# Tuning a nanobody against a Burkholderiaceae surface antigen domain

A tryptophan on one of the target's strands marked the site, which also took in a helical face and a lysine-rich stretch at the C-terminus. The target was a surface antigen domain-containing protein from Burkholderiaceae, possibly just one domain of it, and the binder was a 123-residue nanobody. Nothing was measured in the lab; every structure and outcome was computed.

Target sequence: MPSLHRAPARACIRTTVAVAFAAASAGAFAANLGFLNNTPITYMKQRDLQALNKAAQTALDTKKDGESLDWNNEGTGNTVAINGTVTPHETFDSDGLKCRKITLVANAKGQTQTWAPTACKQADGKWKLKKQ

Starting nanobody: QVQLVESGGGLVQAGGSLRLSCAASESISSFWSMGWFRQAPGPEREFVATIVSLGGLTYYRNSVKGRFTISRDNAKNTVYLQMNNMKPEDTAVYYCAAAYWLLPDEVDDVDYWGQGTQVTVSS

The two are predicted to dock like this:
């Protein structure tokens, strides 16, 4: 249990329980509900998304199903560090095109976000999103 | 072929508002991003706004932040640009843009363009 270790807790009837409940609860709930919306995508700026897109295109072209490529946002100018993986899988043919499901992972501020779009390779060599 | 059709351009007084629409011939959720560029007298088309299909994030050129809003209606396959508090420097031909797998803040990354609609802001 996360609070403070040796759960001196249950025998804790007296002041520790009451004080800890009141003090900890007041600070956590009253201050800022915005922290519930702090997911990695909310920290990504345009150049960070470009870094993710570039990694995804590279992985779709060069990685085997289940083989990950690491990516990060170094050099994009964002002060929030973002990193993750891109992993192709479920390669299949659809309407004469090579298609792959690819799992995109972004980590920021101790949180992880995952997307799993499907992309199909076009005649010009670009990978494009497949609807659904 | 994907077709993008802009509408809503015209003449507006400084301080006024105008709403541009871009109707796509296919589902707009199939693009990574859609957005607007503009070309004023000068050398190049410049980025105005984009909306990304993942998470619905929006990005704006600094000079239009707080005045312009990009939005989409997936059921109508349409992207909108609401332009408020318009200024003479907003006068340009506005182009709808769609792209796969890249944010279209660079002209070369755009996969499909509309034909453009003229917006003129008078003093």
């Amino acid at each position: 249990m996360p609070s403070l270790h040796r759960a001196p807790a249950r025998a804790c009837i007296r002041t520790t329980v009451a004080v800890a409940f009141a003090a900890a609860s007041a600070g956590a709930f009253a201050a800022n509900l915005g922290f519930l919306n702090n997911t990695p995508i909310t920290y990504m700026k345009q150049r960070d998304l470009q870094a993710l897109n570039k990694a995804a295109q590279t992985a779709l072209d060069t990685k085997k199903d289940g083989e990950s490529l690491d990516w990060n946002n170094e050099g994009t100018g964002n002060t929030v560090a973002i990193n993750g993986t891109v992993t192709p899988h479920e390669t299949f043919d659809s309407d004469g095109l090579k298609c792959r499901k690819i799992t995109l992972v972004a980590n920021a501020k101790g949180q992880t976000q995952t997307w799993a779009p499907t992309a199909c390779k076009q005649a010009d060599g670009k990978w494009k999103l497949k609807k659904q | 072929q994907v077709q993008l059709v802009e509408s809503g351009g015209g003449l507006v007084q400084a301080g006024g508002s105008l709403r541009l629409s871009c109707a796509a011939s296919e589902s707009i959720s199939s693009f990574w991003s859609m957005g607007w560029f503009r070309q004023a007298p000068g050398p190049e088309r410049e980025f105005v706004a984009t909306i990304v299909s993942l998470g619905g994030l929006t990005y704006y050129r600094n000079s239009v932040k707080g005045r312009f809003t990009i939005s989409r209606d997936n059921a109508k396959n349409t992207v909108y640009l609401q332009m408020n508090n318009m200024k003479p420097e907003d006068t340009a031909v506005y182009y709808c843009a769609a792209a796969y797998w890249l944010l279209p803040d660079e002209v070369d990354d755009v996969d499909y363009w509309g034909q453009g609609t003229q917006v003129t802001v008078s003093s």

Numbering runs sequentially along each chain and follows no antibody scheme. In the starting model, the binder's CDR2 lay against target I41, W115 and the stretch from M44 to L49. CDR1 met target L129, and CDR3 reached target Q50, A56, K126, K128 and L129. Each round began from the running best, and changes were carried forward only where stated.

## Round 1: L57V

Against the target, the L57V variant was predicted to perform on par with the running best. The pose shifted, but the smaller valine still rested against target I41, suggesting that either aliphatic side chain suited this CDR2 position. Leucine stayed.

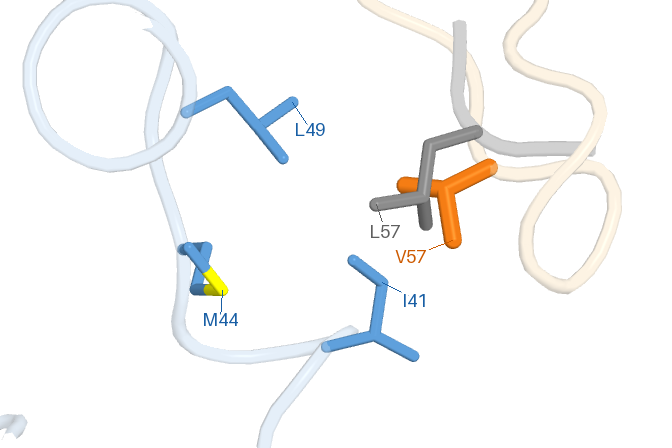
L57V beside target I41, M44 and L49, with the old side chain in gray, the new one in orange and target residues in blue. The close-ups each come from a single predicted structure, whose polar contacts are dashed; the discussion ignores those that don't recur across predictions.

## Round 2: D111G

For the D111G variant, predicted binding deteriorated. Binder D111 in CDR3 had formed a salt bridge with target K126, and the glycine variant could not be placed reliably. Losing the charge, loosening the loop or both may have been responsible.

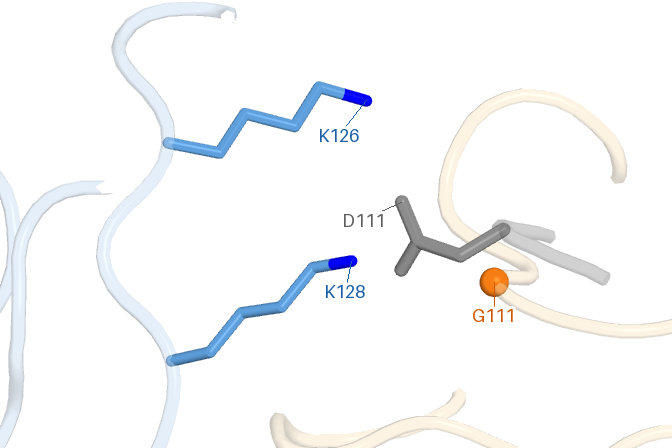
D111G with target K126 and K128.

## Round 3: W32Y

The computed effect of W32Y on binding was positive. Tryptophan at this CDR1 position had leaned on target L129. In a shifted pose, tyrosine contacted target W115, L129 and Q132, and hydrogen-bonded to Q132 and the backbone of K130. Its slimmer, hydroxyl-tipped ring plausibly suited a spot where nonpolar side chains adjoined exposed backbone.

CDR3 gained contacts too: binder Y100 paired backbone to backbone with target L129, binder L102 met target W115, and the backbone of binder D109 hydrogen-bonded to target K128. W32Y was carried forward.

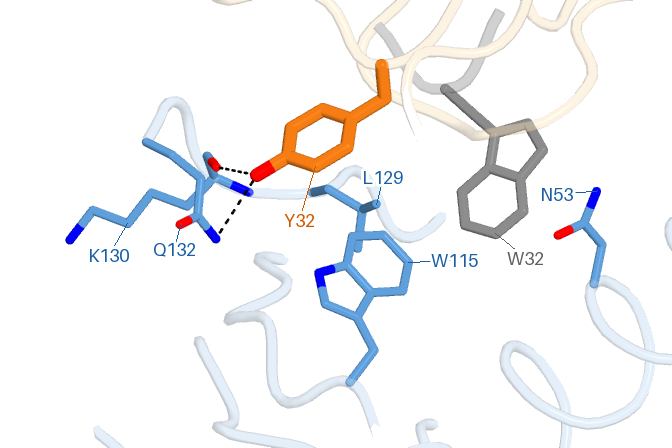
W32Y with target W115, L129, K130 and Q132.

## Round 4: Y100N

With Y100N, modelled binding fell relative to the running best. Asparagine kept both the backbone hydrogen bond to target L129 and the contact with target K131, so the contacts did not explain the decline.

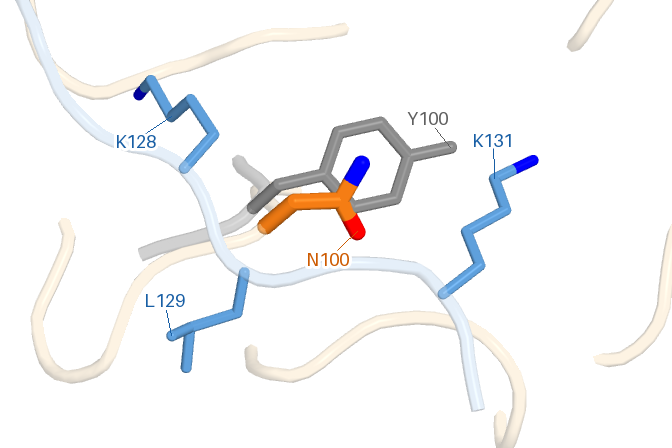
Y100N with target K128, L129 and K131.

## Round 5: E26N/Y32K/Y59F/Y100F

The computed verdict on E26N/Y32K/Y59F/Y100F was a severely impaired binder, with no dependable pose. Binder E26 had formed a salt bridge with target K131, and binder Y32 had covered target W115 and L129. Binder Y59 had hydrogen-bonded to the backbone of target M44, which a phenylalanine side chain cannot do. No single change could be blamed.

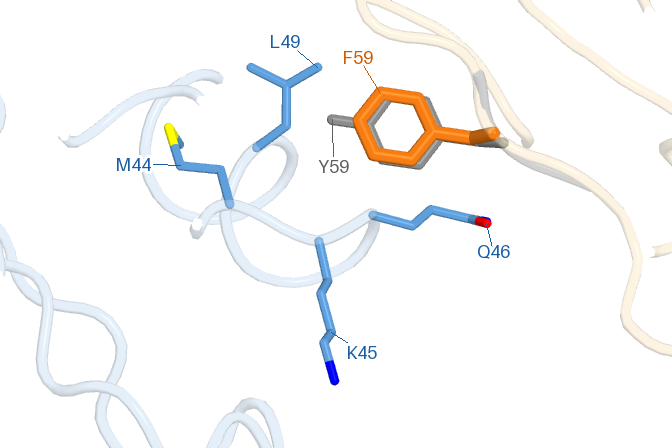
Y59F with target M44, K45, Q46 and L49.

## Round 6: D108S

The D108S variant was predicted to bind the target worse. Both residues at this CDR3 position only grazed target K126 and K128. Elsewhere, binder Y32 and Y59 lost their hydrogen bonds to target Q132 and M44, respectively, and binder L57 left target T42. Weaker attraction to the lysines was possible, but the local contacts did not account for these distant losses.

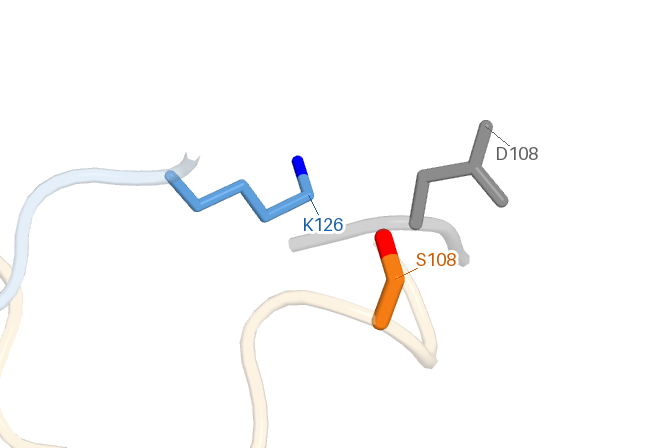
D108S with target K126.

## Round 7: V52K/Y59I/Y100E/D108G

Against the target, V52K/Y59I/Y100E/D108G was predicted to perform far worse than the running best, and its placement was uncertain. Binder position 52, at the edge of target L49, acquired a charge, while binder position 59 lost the ring that had lain along target K45, Q46 and L49. Either could have hurt, as could the two CDR3 changes.

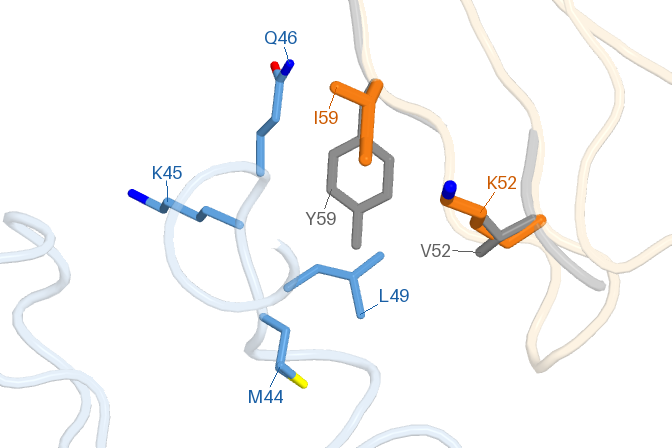
Y59I and V52K, laid onto the earlier design's pose, with target M44, K45, Q46 and L49.

## Round 8: L57R/Y59L/Y100R/D111S

For L57R/Y59L/Y100R/D111S, expected binding deteriorated sharply, and no trustworthy pose emerged. Binder D111, by now paired with target K128, lost its charge. Arginines replaced binder L57 beside target I41 and binder Y100 beside target K131. A more positive binder probably suited this lysine-rich site poorly, though the loss of binder Y59 confounded that reading.

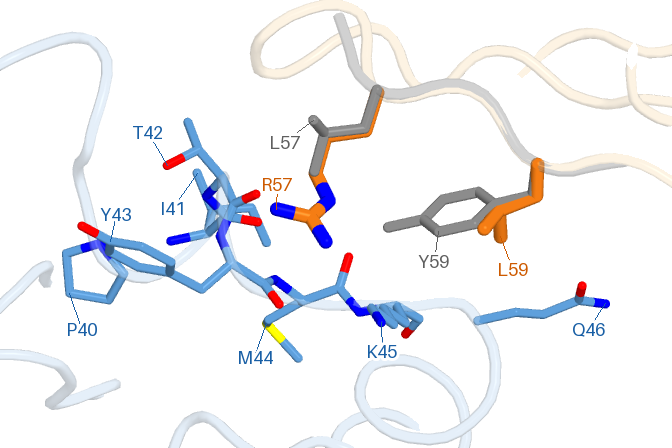
Y59L and L57R, laid onto the earlier design's pose, with target P40 through Q46.

## Round 9: L102Y

The predicted effect of L102Y on binding was strongly negative. Binder L102 in CDR3 had sat among target L49, W115 and L129, whereas the tyrosine variant found no convincing position on the target. One likely reason was the cost of burying a hydroxyl in this largely nonpolar pocket.

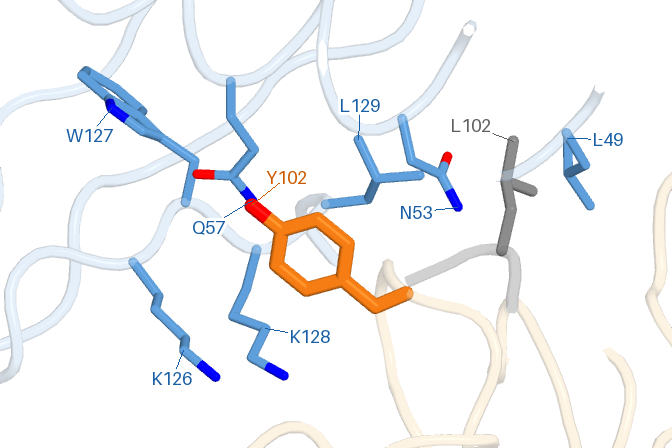
L102Y, laid onto the earlier design's pose, with target L49, N53, W127 and L129.

## Round 10: A99S/L102F/P104L/D108S

With A99S/L102F/P104L/D108S, modelled binding improved greatly over the running best. Binder F102 kept leucine's partners and also reached target L52, N53, A56 and L104. Binder S99 only brushed target K128, the binder's own L104 made no lasting contact, and the backbone of binder S108 hydrogen-bonded to target K126. Binder Y100 and L103 gained contacts with target K128 and N53, respectively, while binder W101 lost packing against target N53 and A56, and binder D109 lost its salt bridge to target K126.

Phenylalanine may have filled the pocket without the burden of tyrosine's hydroxyl, but no variant isolated it. All four changes were carried forward, including D108S, which had been unfavorable alone.

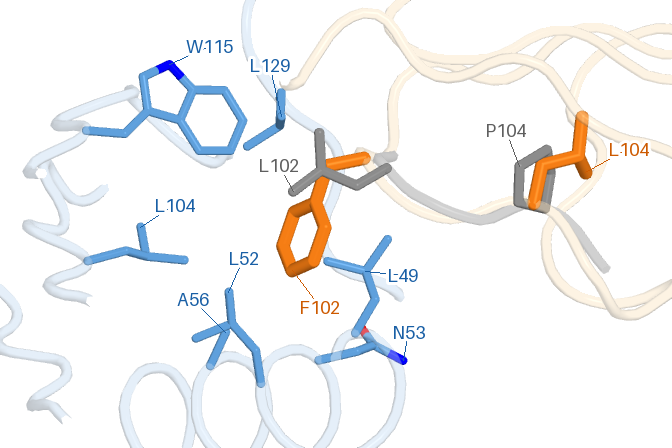
L102F and P104L with target L49, L52, N53, A56, L104, W115 and L129.

## Round 11: S30T/Y32W/G55R/S99L

The prediction for S30T/Y32W/G55R/S99L was a badly impaired binder. Binder W32 touched target P117 and L129 but lacked tyrosine's contact with W115 and its hydrogen bond to the K130 backbone. Binder F102 also lost target W115. Closer contacts from binder R55 to target I41 and binder L99 to target K128 did not compensate. The result agreed with round 3, although the other changes may have contributed.

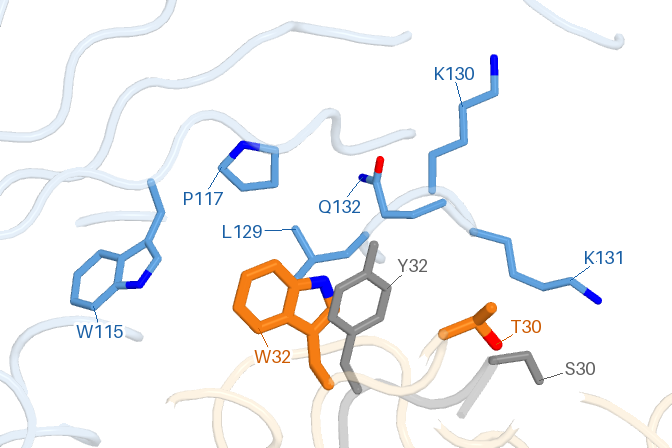
Y32W and S30T with target W115, P117 and L129 through Q132.

## Round 12: E26T

The E26T variant was expected to bind about as well as the running best. Threonine gave up the CDR1 salt bridge to target K131 and made no stable contact in its place, suggesting that this charge pair contributed little. Glutamate stayed.

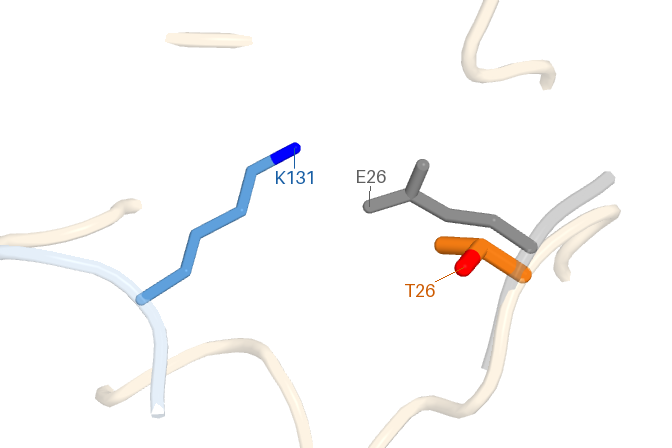
E26T with target K131.

## Round 13: Y32F/L54I/Y100V/D111S

Against the target, Y32F/L54I/Y100V/D111S performed far worse than the running best in the prediction. The pose moved, binder F32 and S111 had no persistent partners, and binder I54 lost target W115 and only skimmed target I41. Binder V100 touched target K128 and L129 without the backbone hydrogen bond. Several anchors went together, so their shares could not be separated.

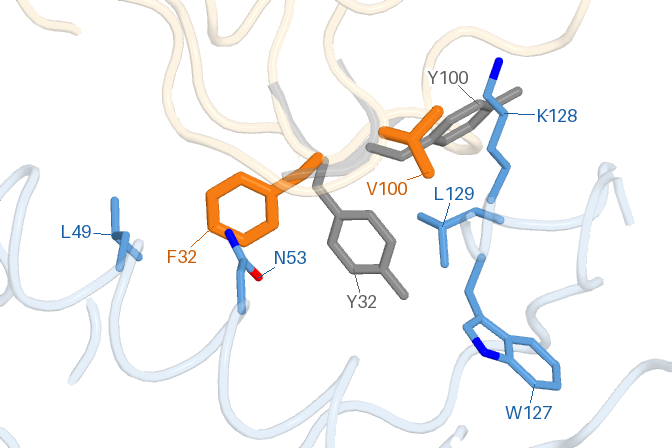
Y32F and Y100V, with the old binder laid onto the new pose, near target L49, N53, W127, K128 and L129.

## Round 14: Y59M/W101S/F102Y/D105Q

For Y59M/W101S/F102Y/D105Q, computed binding deteriorated steeply, leaving no reliable pose. The changes removed two interface rings and replaced binder D105, which had hydrogen-bonded to target Q46 and Q50. They also put tyrosine at binder position 102, as in round 9, though its part here was not isolated.

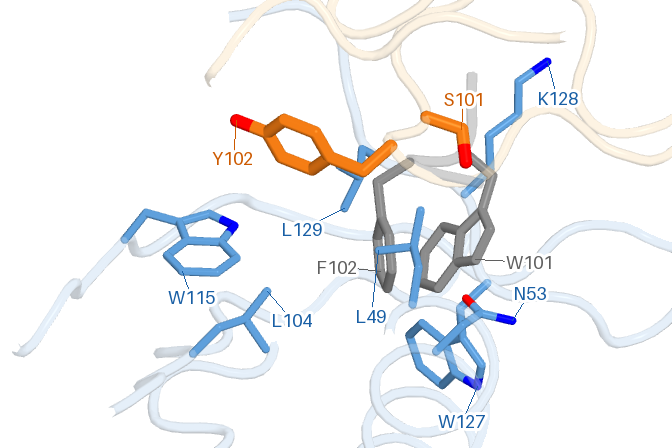
F102Y and W101S with target L49, N53, L104, W115, W127 and L129.

## Round 15: Y32L/Y59N/W101Y/D105T

The modelled effect of Y32L/Y59N/W101Y/D105T on binding was negative. In an altered pose, binder L32 still met target W115 and L129, and binder Y101 still hydrogen-bonded to target N53. However, binder positions 32, 59 and 105 lost their hydrogen bonds, and binder F102 slipped from target A56 and L129. New polar contacts with target K126 apparently did not make up the difference.

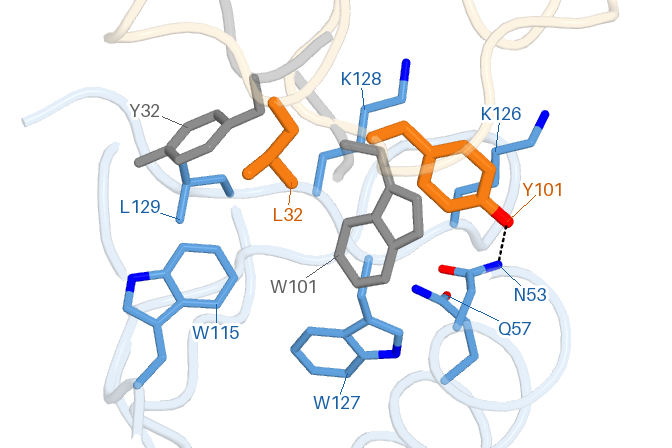
W101Y and Y32L with target N53, W115, K126, K128 and L129.

## Round 16: W101L

With W101L, predicted binding declined relative to the running best. The CDR3 tryptophan had hydrogen-bonded to target N53 and spanned target Q57, W127, K128 and L129. Leucine reached only target K126 and K128, and neighboring binder residues lost contacts as well. It was probably too small to bridge helix and strand, and its side chain offered no hydrogen bond.

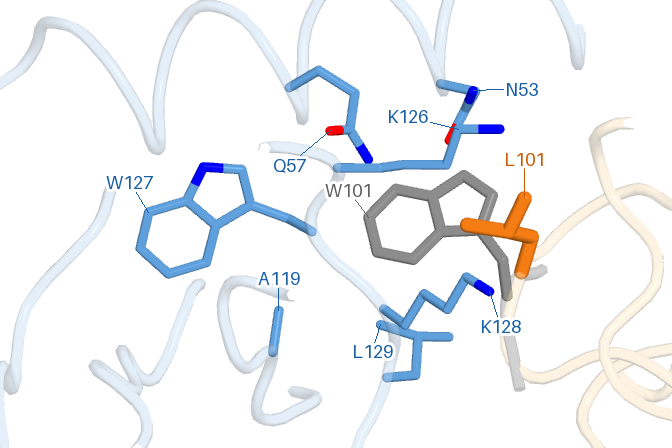
W101L with target N53, Q57 and K126 through L129.

## Round 17: L57E

The computed verdict on L57E was an impaired binder. Leucine had rested against target I41 and T42, which glutamate hardly reached. Since valine had been tolerated in round 1, this position appeared to favor nonpolar character over a particular size.

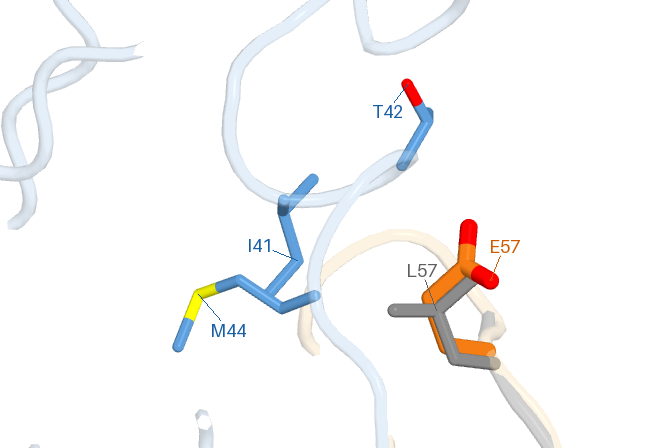
L57E with target I41, T42 and M44.

## Round 18: D111S

The D111S variant was predicted to bind the target less well. Serine lost the salt bridge to target K128, and hydrogen bonds from binder Y59 to target M44 and from binder S108 to target K126 also disappeared. Together with round 2, this suggested that the negative charge itself mattered.

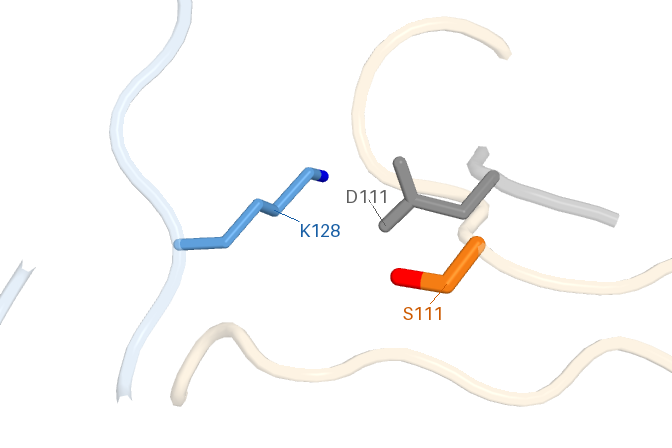
D111S with target K128.

## The overall best design

The best design came from round 10 and carried W32Y/A99S/L102F/P104L/D108S. It was predicted to bind far better than the start, with a confidently modelled interface.

Final sequence: QVQLVESGGGLVQAGGSLRLSCAASESISSFYSMGWFRQAPGPEREFVATIVSLGGLTYYRNSVKGRFTISRDNAKNTVYLQMNNMKPEDTAVYYCAASYWFLLDEVSDVDYWGQGTQVTVSS

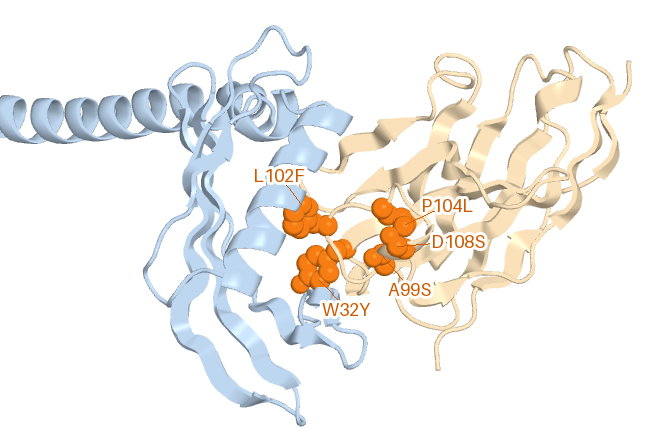
The final complex, with the target in pale blue, the binder in pale orange and side chains that differ from the start as orange spheres.

## What this target wants from a binder

The predictions favored a hydrophobic residue at binder position 102, in the pocket lined by target L49, W115 and L129. The best design had phenylalanine there, introduced alongside other changes. Around it, they favored tryptophan at binder 101 to link helix and strand, and tyrosine at binder 32 to combine packing with a hydrogen bond to the target backbone. Tyrosine at binder 100, an aliphatic residue at binder 57 and aspartate at binder 111, facing the target's lysines, were also preferred. Binder Y59 and D105 supplied further hydrogen bonds, but were only ever changed in combination.

The predictions disfavored tyrosine in the pocket, a charge beside target I41, smaller side chains at binder 100 or 101, and loss of the acid at binder 111. Not every salt bridge counted equally, since the one from binder E26 to target K131 could be removed at little predicted cost.